Researcher: Which surface of the target, an EthD family reductase from Sphingomonas, does this nanobody cover?

Target: MYKIVCLIRRLPGVTPEAFRAHYEGVHAPLALSIMPALRSRVRRYVRRFPDPLAGQVDFDVMMEMWFDDKASHEAALADLSNPDVAARIAADEAHFLDRATMRVFAVEECDSLLP

Starting nanobody: EVQLVESGGGLVQAGDSLRLSCTASGRISARSTMAWFRQAPGKEREFVSVIDKLDGRTDYADSVRGRFSISADSAKNTVYLQMNSLKPEDTAVYYCAVALYPVNLGNVRPDQFSHWGQGTQVTVSS

Modelled complex:
Amino acid sequence: MYKIVCLIRRLPGVTPEAFRAHYEGVHAPLALSIMPALRSRVRRYVRRFPDPLAGQVDFDVMMEMWFDDKASHEAALADLSNPDVAARIAADEAHFLDRATMRVFAVEECDSLLP
Amino acid sequence: EVQLVESGGGLVQAGDSLRLSCTASGRISARSTMAWFRQAPGKEREFVSVIDKLDGRTDYADSVRGRFSISADSAKNTVYLQMNSLKPEDTAVYYCAVALYPVNLGNVRPDQFSHWGQGTQVTVSS
Repeated sequence: MYKIVCLIRRLPGVTPEAFRAHYEGVHAPLALSIMPALRSRVRRYVRRFPDPLAGQVDFDVMMEMWFDDKASHEAALADLSNPDVAARIAADEAHFLDRATMRVFAVEECDSLLP
Repeated sequence: EVQLVESGGGLVQAGDSLRLSCTASGRISARSTMAWFRQAPGKEREFVSVIDKLDGRTDYADSVRGRFSISADSAKNTVYLQMNSLKPEDTAVYYCAVALYPVNLGNVRPDQFSHWGQGTQVTVSS
């Protein structure tokens, strides 16, 4: 699996509740509806909203996308080559998230053996 | 797969202008970030200019600000670097690069870019 993590902060003036409601009710469904290459290739598409237990958390969501491999990840983004698709995604993002705070990275998982 | 091809390099004299082109073969995201970097002999690859294709925002290294201008042709999958008032210090191989995700324009680093062109030589004689 090739696993992508994206950390994002909400726009100033957007509450955490509004941020989550928009991501789940509008943005994620929009992405899956207008990006068929993403929908067909992503093995998991999840948003994780932190509930801090200690210290300050400096992002409002950890979004993950899982793909079979690196090539599948690149192919999943193919619909963004259409300017109309890209513009619709960007216009929706402008309602609730701060694109300048976006941090994207691949992860390697190392599991402990558990009983 | 995306491939980037630079063109427009050459030998010129100080004070001259050149225009570099970078054309993508394959599909590039309309929200991608494209940049020019350069590498002089014996030096590290350094940032020159960047454009966010979605909103048209640009940035420049201080050494080229006011002399170089980056632009994109949305219809042609092509990014240009207009280089005016060239100096011998601008002599380098110029590379085009693309990032798949948004890049903070105030802090552009080579490791943020996933695809690179082969480079085009620019030589500025005194």

Modeller: A mostly helical face, from His73 to Ala100, plus nearby strand residues. The binder's CDR1 loop lies around target Leu80, CDR2 near Ala90 and Arg99, and CDR3 by His73 and Glu74. Numbering is sequential along each chain, not an antibody scheme. All structures and binding changes here are computed, not measured.

Researcher: What do Y101I and P102D in CDR3 do?

Modeller: The design is predicted to bind far worse than the start. Binder Tyr101 originally hydrogen-bonds to target His73 and touches Val104, while binder Pro102 meets target Met102. The variant cannot be placed reliably, perhaps because it loses that bond and puts charge beside methionine.

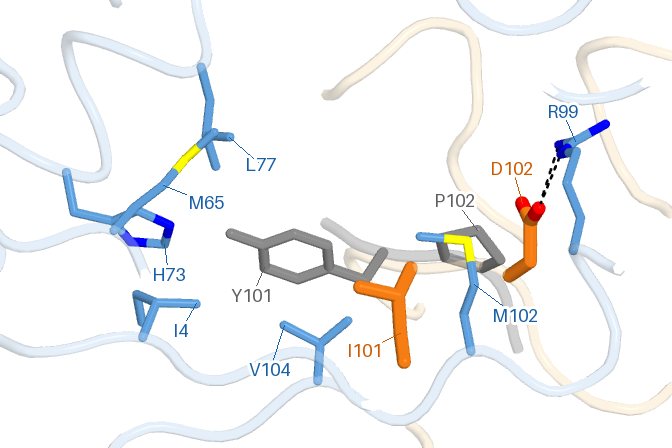
Y101I and P102D near target His73, Met102 and Val104, with old side chains gray, new ones orange and target residues blue. Here and below, any dashes link polar atoms that lie close in one sampled model; a bond that most other predictions lack is treated as absent in the text.

Researcher: And A30L, R31F and S32A in CDR1?

Modeller: Predicted affinity rises, making this the current lead. Binder Leu30 keeps the backbone hydrogen bond to target Leu80 and adds Ser81 and Ala86 to its Pro83 contact. Binder Phe31 gives up arginine's salt bridge to target Glu93, but removes a like charge near Arg99 and nestles among Leu80, Ala86, Ile89, Ala90 and Arg99. Position 32 makes no lasting contact. Nonpolar side chains probably suit this largely greasy patch.

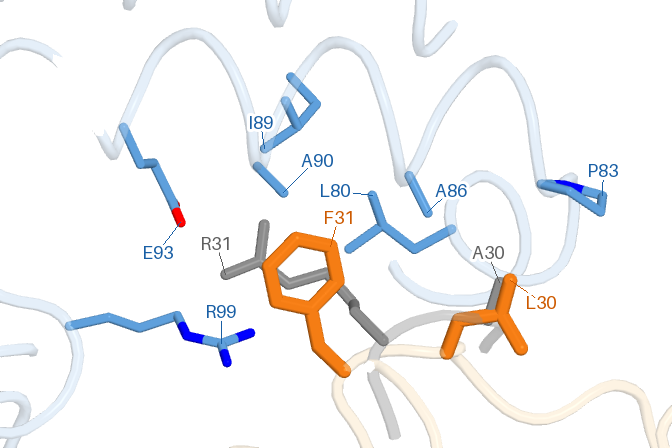
R31F and A30L near target Leu80, Ala86, Ile89 and Arg99.

Researcher: What about S29G, F31R and P102R?

Modeller: Predicted affinity falls sharply, and no dependable binding arrangement emerges. The binder's Phe31 and Pro102 both touch target Arg99 in the current lead, so arginines there may be repelled.

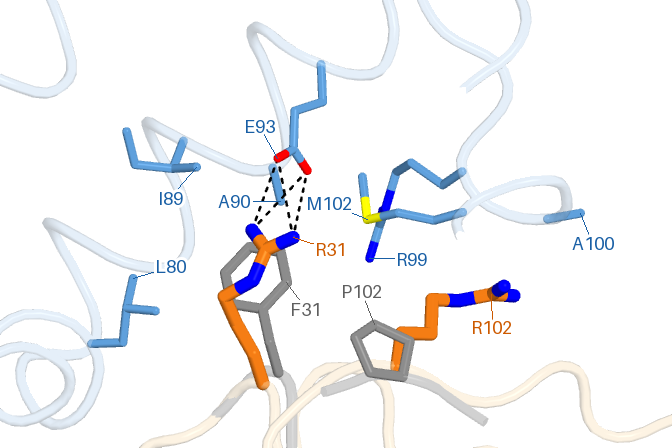
F31R and P102R around target Glu93, Arg99 and Met102.

Researcher: I28L in CDR1, with R57S in CDR2?

Modeller: The pair is predicted to be very harmful, leaving the binder's placement uncertain. Its Ile28 only grazes target Ser81, and its Arg57 has no steady partner, so contacts don't explain this.

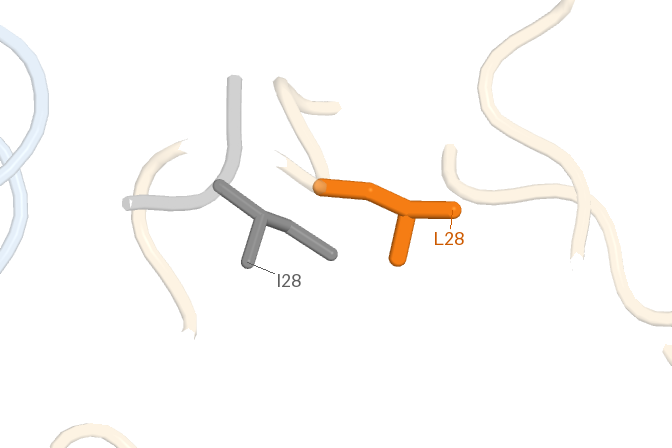
I28L, overlaid on the current lead's pose.

Researcher: How do L54I, R57G and Y101F fare?

Modeller: This design is predicted to bind much worse, with no reliable complex. Phenylalanine lacks the hydroxyl of binder Tyr101, which may cost the bond to target His73, though either CDR2 change could contribute.

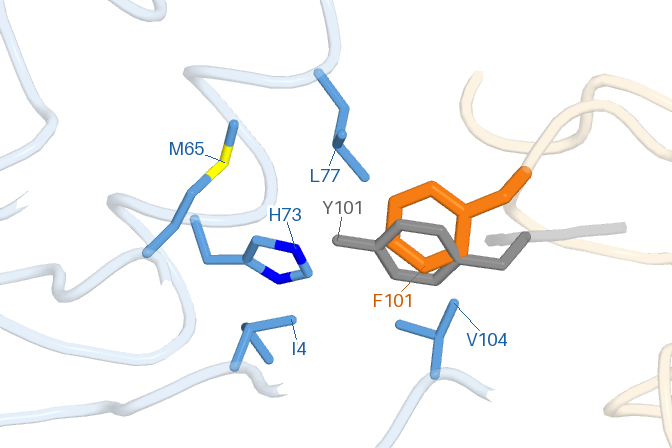
Y101F near target His73, Leu77 and Val104.

Researcher: And R27K, I28L and D55E?

Modeller: Together they are predicted to be helpful, and are carried forward. Binder Lys27 rests against target Ala78, which arginine only brushed. Binder Leu28 still skims target Ser81, and binder Glu55 retains aspartate's salt bridge to target Arg99. I28L's presence here hints that R57S caused the earlier loss.

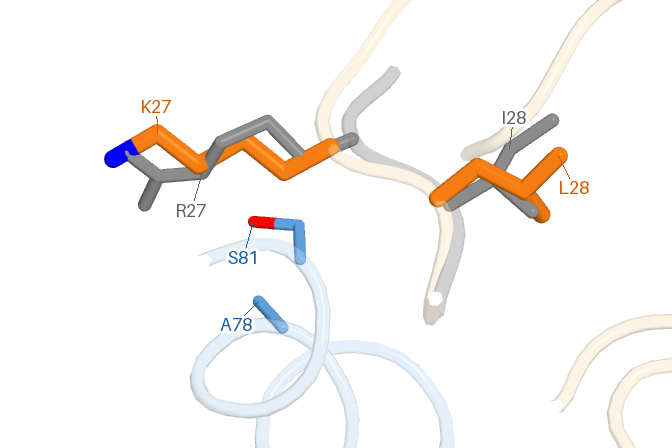
R27K and I28L beside target Ala78 and Ser81.

Researcher: What follows from L54F and L100S?

Modeller: A steep fall in predicted affinity. Binder Phe54 keeps leucine's contact with target Ala90 but loses Arg99. Binder Leu100 lies against target Glu74 and Leu77, whereas the small, polar serine hardly reaches Leu77. The hydrogen bond from binder His115 to target Glu74 also disappears, suggesting a loosened CDR3.

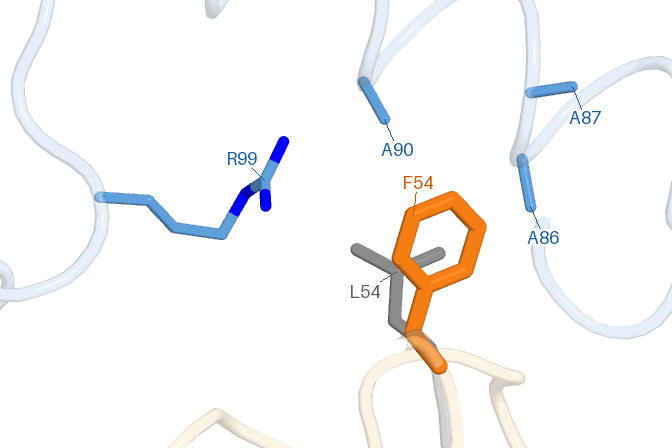
L54F near target Ala90 and Arg99.

Researcher: K53R and L54Y, both in CDR2?

Modeller: The design is predicted to bind better and becomes the current lead. Binder Tyr54 covers target Ala86 and Ala90 instead of Ala90 and Arg99; its ring may suit the flat alanine surface. Position 53 has no steady contact either way. Binder Ser29 gains target Leu80, although the binder's Glu55 and Pro102 lose their hold on target Arg99, and its Leu100 on target Leu77.

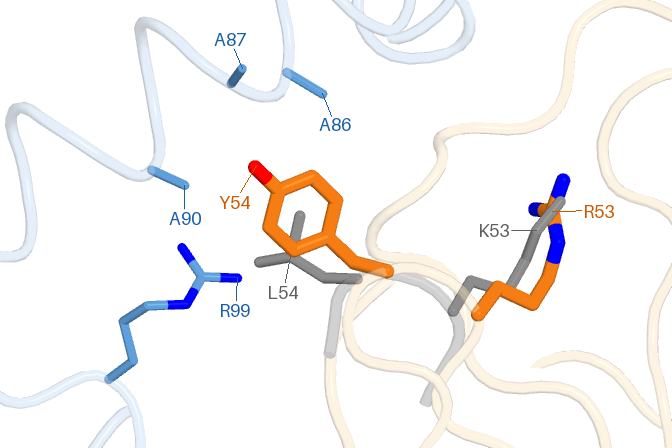
L54Y and K53R, with target Ala86, Ala90 and Arg99.

Researcher: What about S29M, L30H and Y54I?

Modeller: They are predicted to be very harmful, and the new contacts are uncertain. Methionine may crowd target Leu80, histidine brings polarity beside Pro83, and isoleucine removes the ring over Ala86 and Ala90.

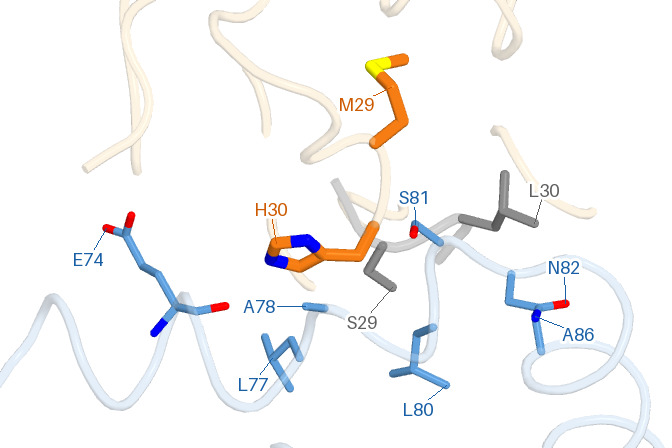
L30H and S29M, overlaid on the current lead's pose near target Leu80, Ser81 and Ala86.

Researcher: And S29Y, L30F and L100F?

Modeller: Predicted affinity falls a long way, with no trustworthy placement. The original side chains already touch the target around Leu80, Pro83 and Glu74, so larger rings may not fit.

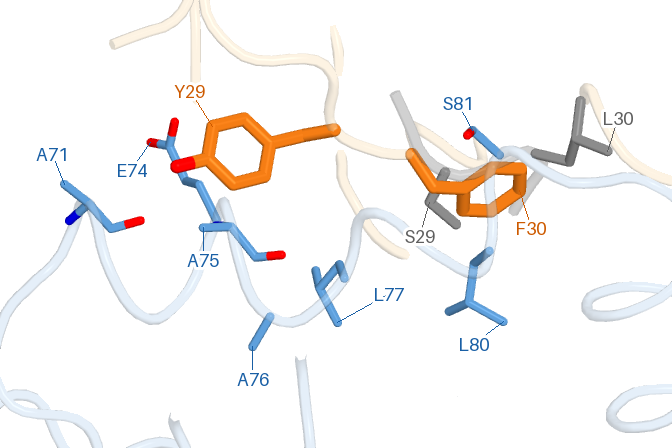
L30F and S29Y, overlaid on the current lead's pose near target Leu77, Leu80 and Ser81.

Researcher: How about L30A, Y54I and L100F?

Modeller: That design is predicted to bind far worse. Binder Ala30 keeps its backbone bond but loses target Ser81, Pro83 and Ala86, and binder Ile54 leaves target Ala86 and Ala90. Binder Phe100 still meets target Glu74. The binder's Glu55 salt bridge returns, apparently too little to offset the lost packing.

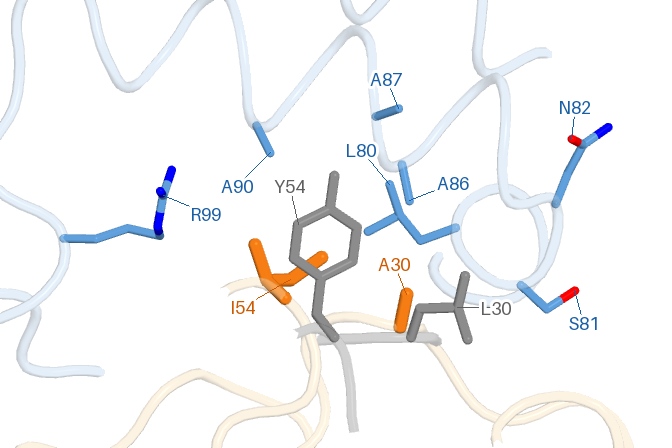
L30A and Y54I near target Leu80, Ala86 and Ala90.

Researcher: L28I, with N104T in CDR3?

Modeller: Predicted affinity falls. Before and after, binder position 28 only grazes the target around Ser81, and position 104 skims target Ala100. These marginal contacts offer no clear explanation.

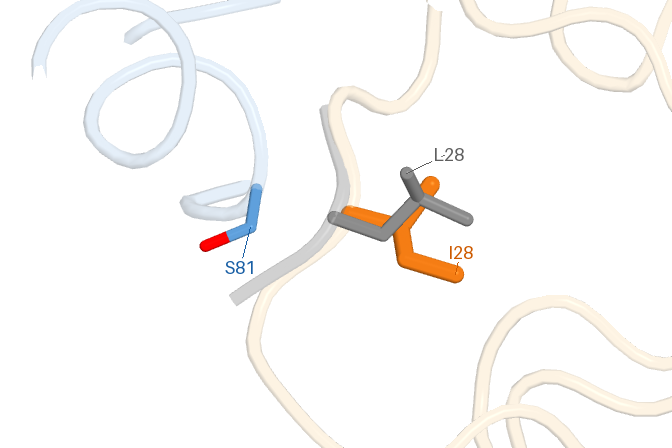
L28I beside target Ser81.

Researcher: What do K27S, L30Y and F31S do?

Modeller: They are predicted to be strongly harmful. Binder Tyr30 preserves leucine's contacts, but binder Ser27 loses target Ala78. Binder Ser31 trades phenylalanine's broad packing for a hydrogen bond to target Arg99, probably leaving the hydrophobic patch underfilled.

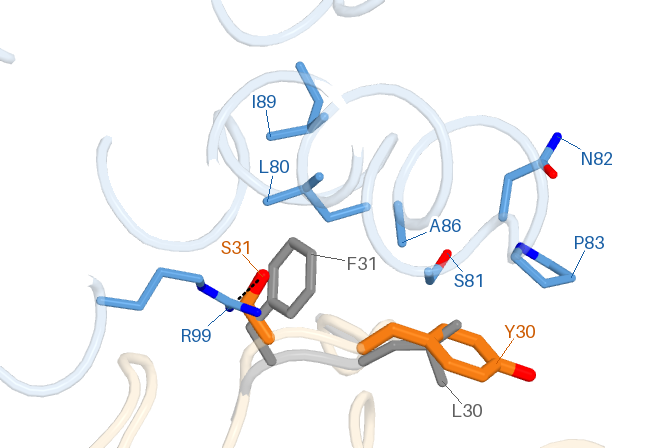
L30Y and F31S near target Leu80, Pro83, Ile89 and Arg99.

Researcher: And S29D with Y54W?

Modeller: The design is predicted to bind much worse, and its orientation is unresolved. Aspartate would put charge against target Leu80, while tryptophan may be too bulky over Ala86 and Ala90.

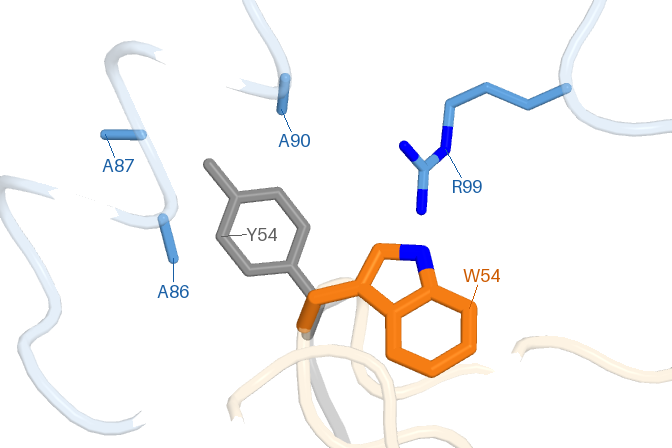
Y54W, overlaid on the current lead's pose near target Ala86 and Ala90.

Researcher: L28V, Y54N and Y101S?

Modeller: Predicted affinity falls heavily, without a credible complex. Small polar side chains probably cannot replace the tyrosine rings covering target Ala86 and Ala90, and His73, Leu77 and Val104.

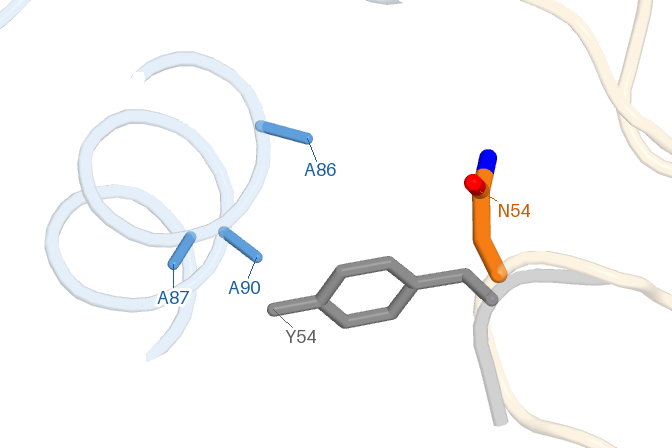
Y54N, overlaid on the current lead's pose near target Ala86, Ala87 and Ala90.

Researcher: What about L28H and Y101F?

Modeller: These are predicted to be very harmful, with no settled placement. Binder Leu28 contributes little contact, so suspicion again falls on losing tyrosine's bond to target His73, though Y101F is never tested alone.

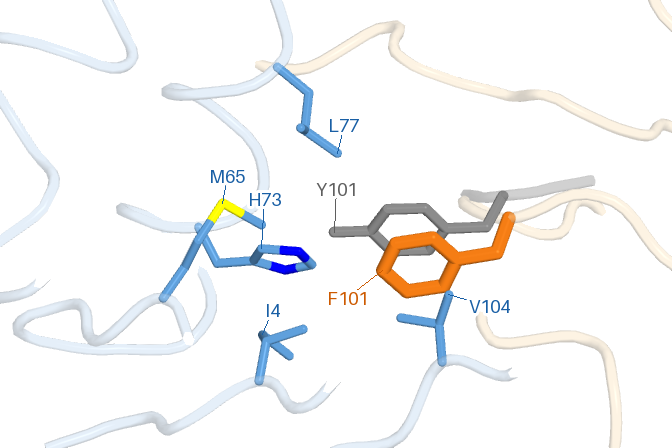
Y101F, overlaid on the current lead's pose near target His73, Leu77 and Val104.

Researcher: And L28S, L100H and P102Q?

Modeller: This design is predicted to bind far worse and cannot be positioned with confidence. It replaces the leucine against target Glu74, and removing proline may make CDR3 floppier.

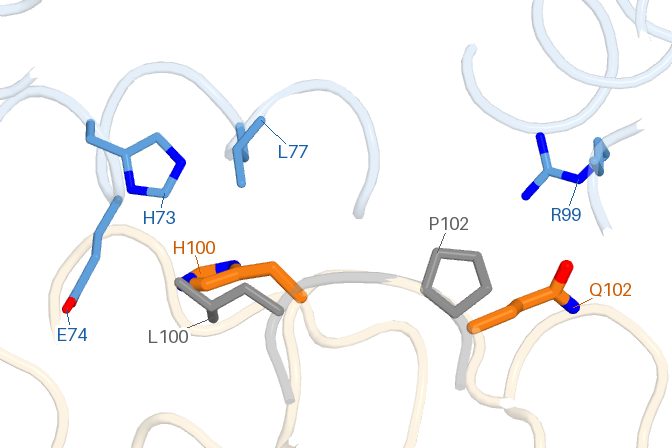
L100H and P102Q, overlaid on the current lead's pose near target Glu74, Leu77 and Arg99.

Researcher: Which design is best overall?

Modeller: The one combining R27K, I28L, A30L, R31F, S32A, K53R, L54Y and D55E. It is predicted to bind far better than the start, with a confidently modelled interface.

Its sequence: EVQLVESGGGLVQAGDSLRLSCTASGKLSLFATMAWFRQAPGKEREFVSVIDRYEGRTDYADSVRGRFSISADSAKNTVYLQMNSLKPEDTAVYYCAVALYPVNLGNVRPDQFSHWGQGTQVTVSS

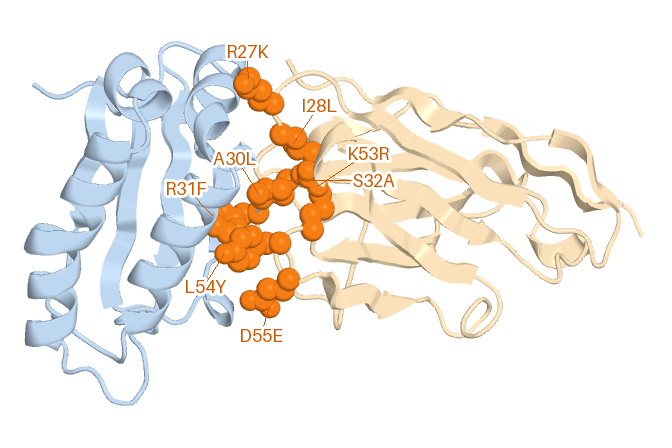
The final complex, with the target pale blue, the binder pale orange and changed side chains as orange spheres.

Researcher: What does this target want from a binder?

Modeller: The predictions favor nonpolar coverage of the target from Leu80 to Ala90. The binder supplies Leu30, with its backbone bond to target Leu80, an aromatic Phe31 reaching target Ile89, and Tyr54 across the alanines. Its Tyr101 offers a ring and hydrogen bond to target His73, while its Leu100, His115 and Val2 engage target Glu74.

They also favor keeping binder Ser29 small and neutral, and retaining Arg57. They disfavor arginine or serine at binder position 31, charge at 102, and replacing Leu100 or either interface tyrosine. Because every design combines changes, these individual preferences remain inferences.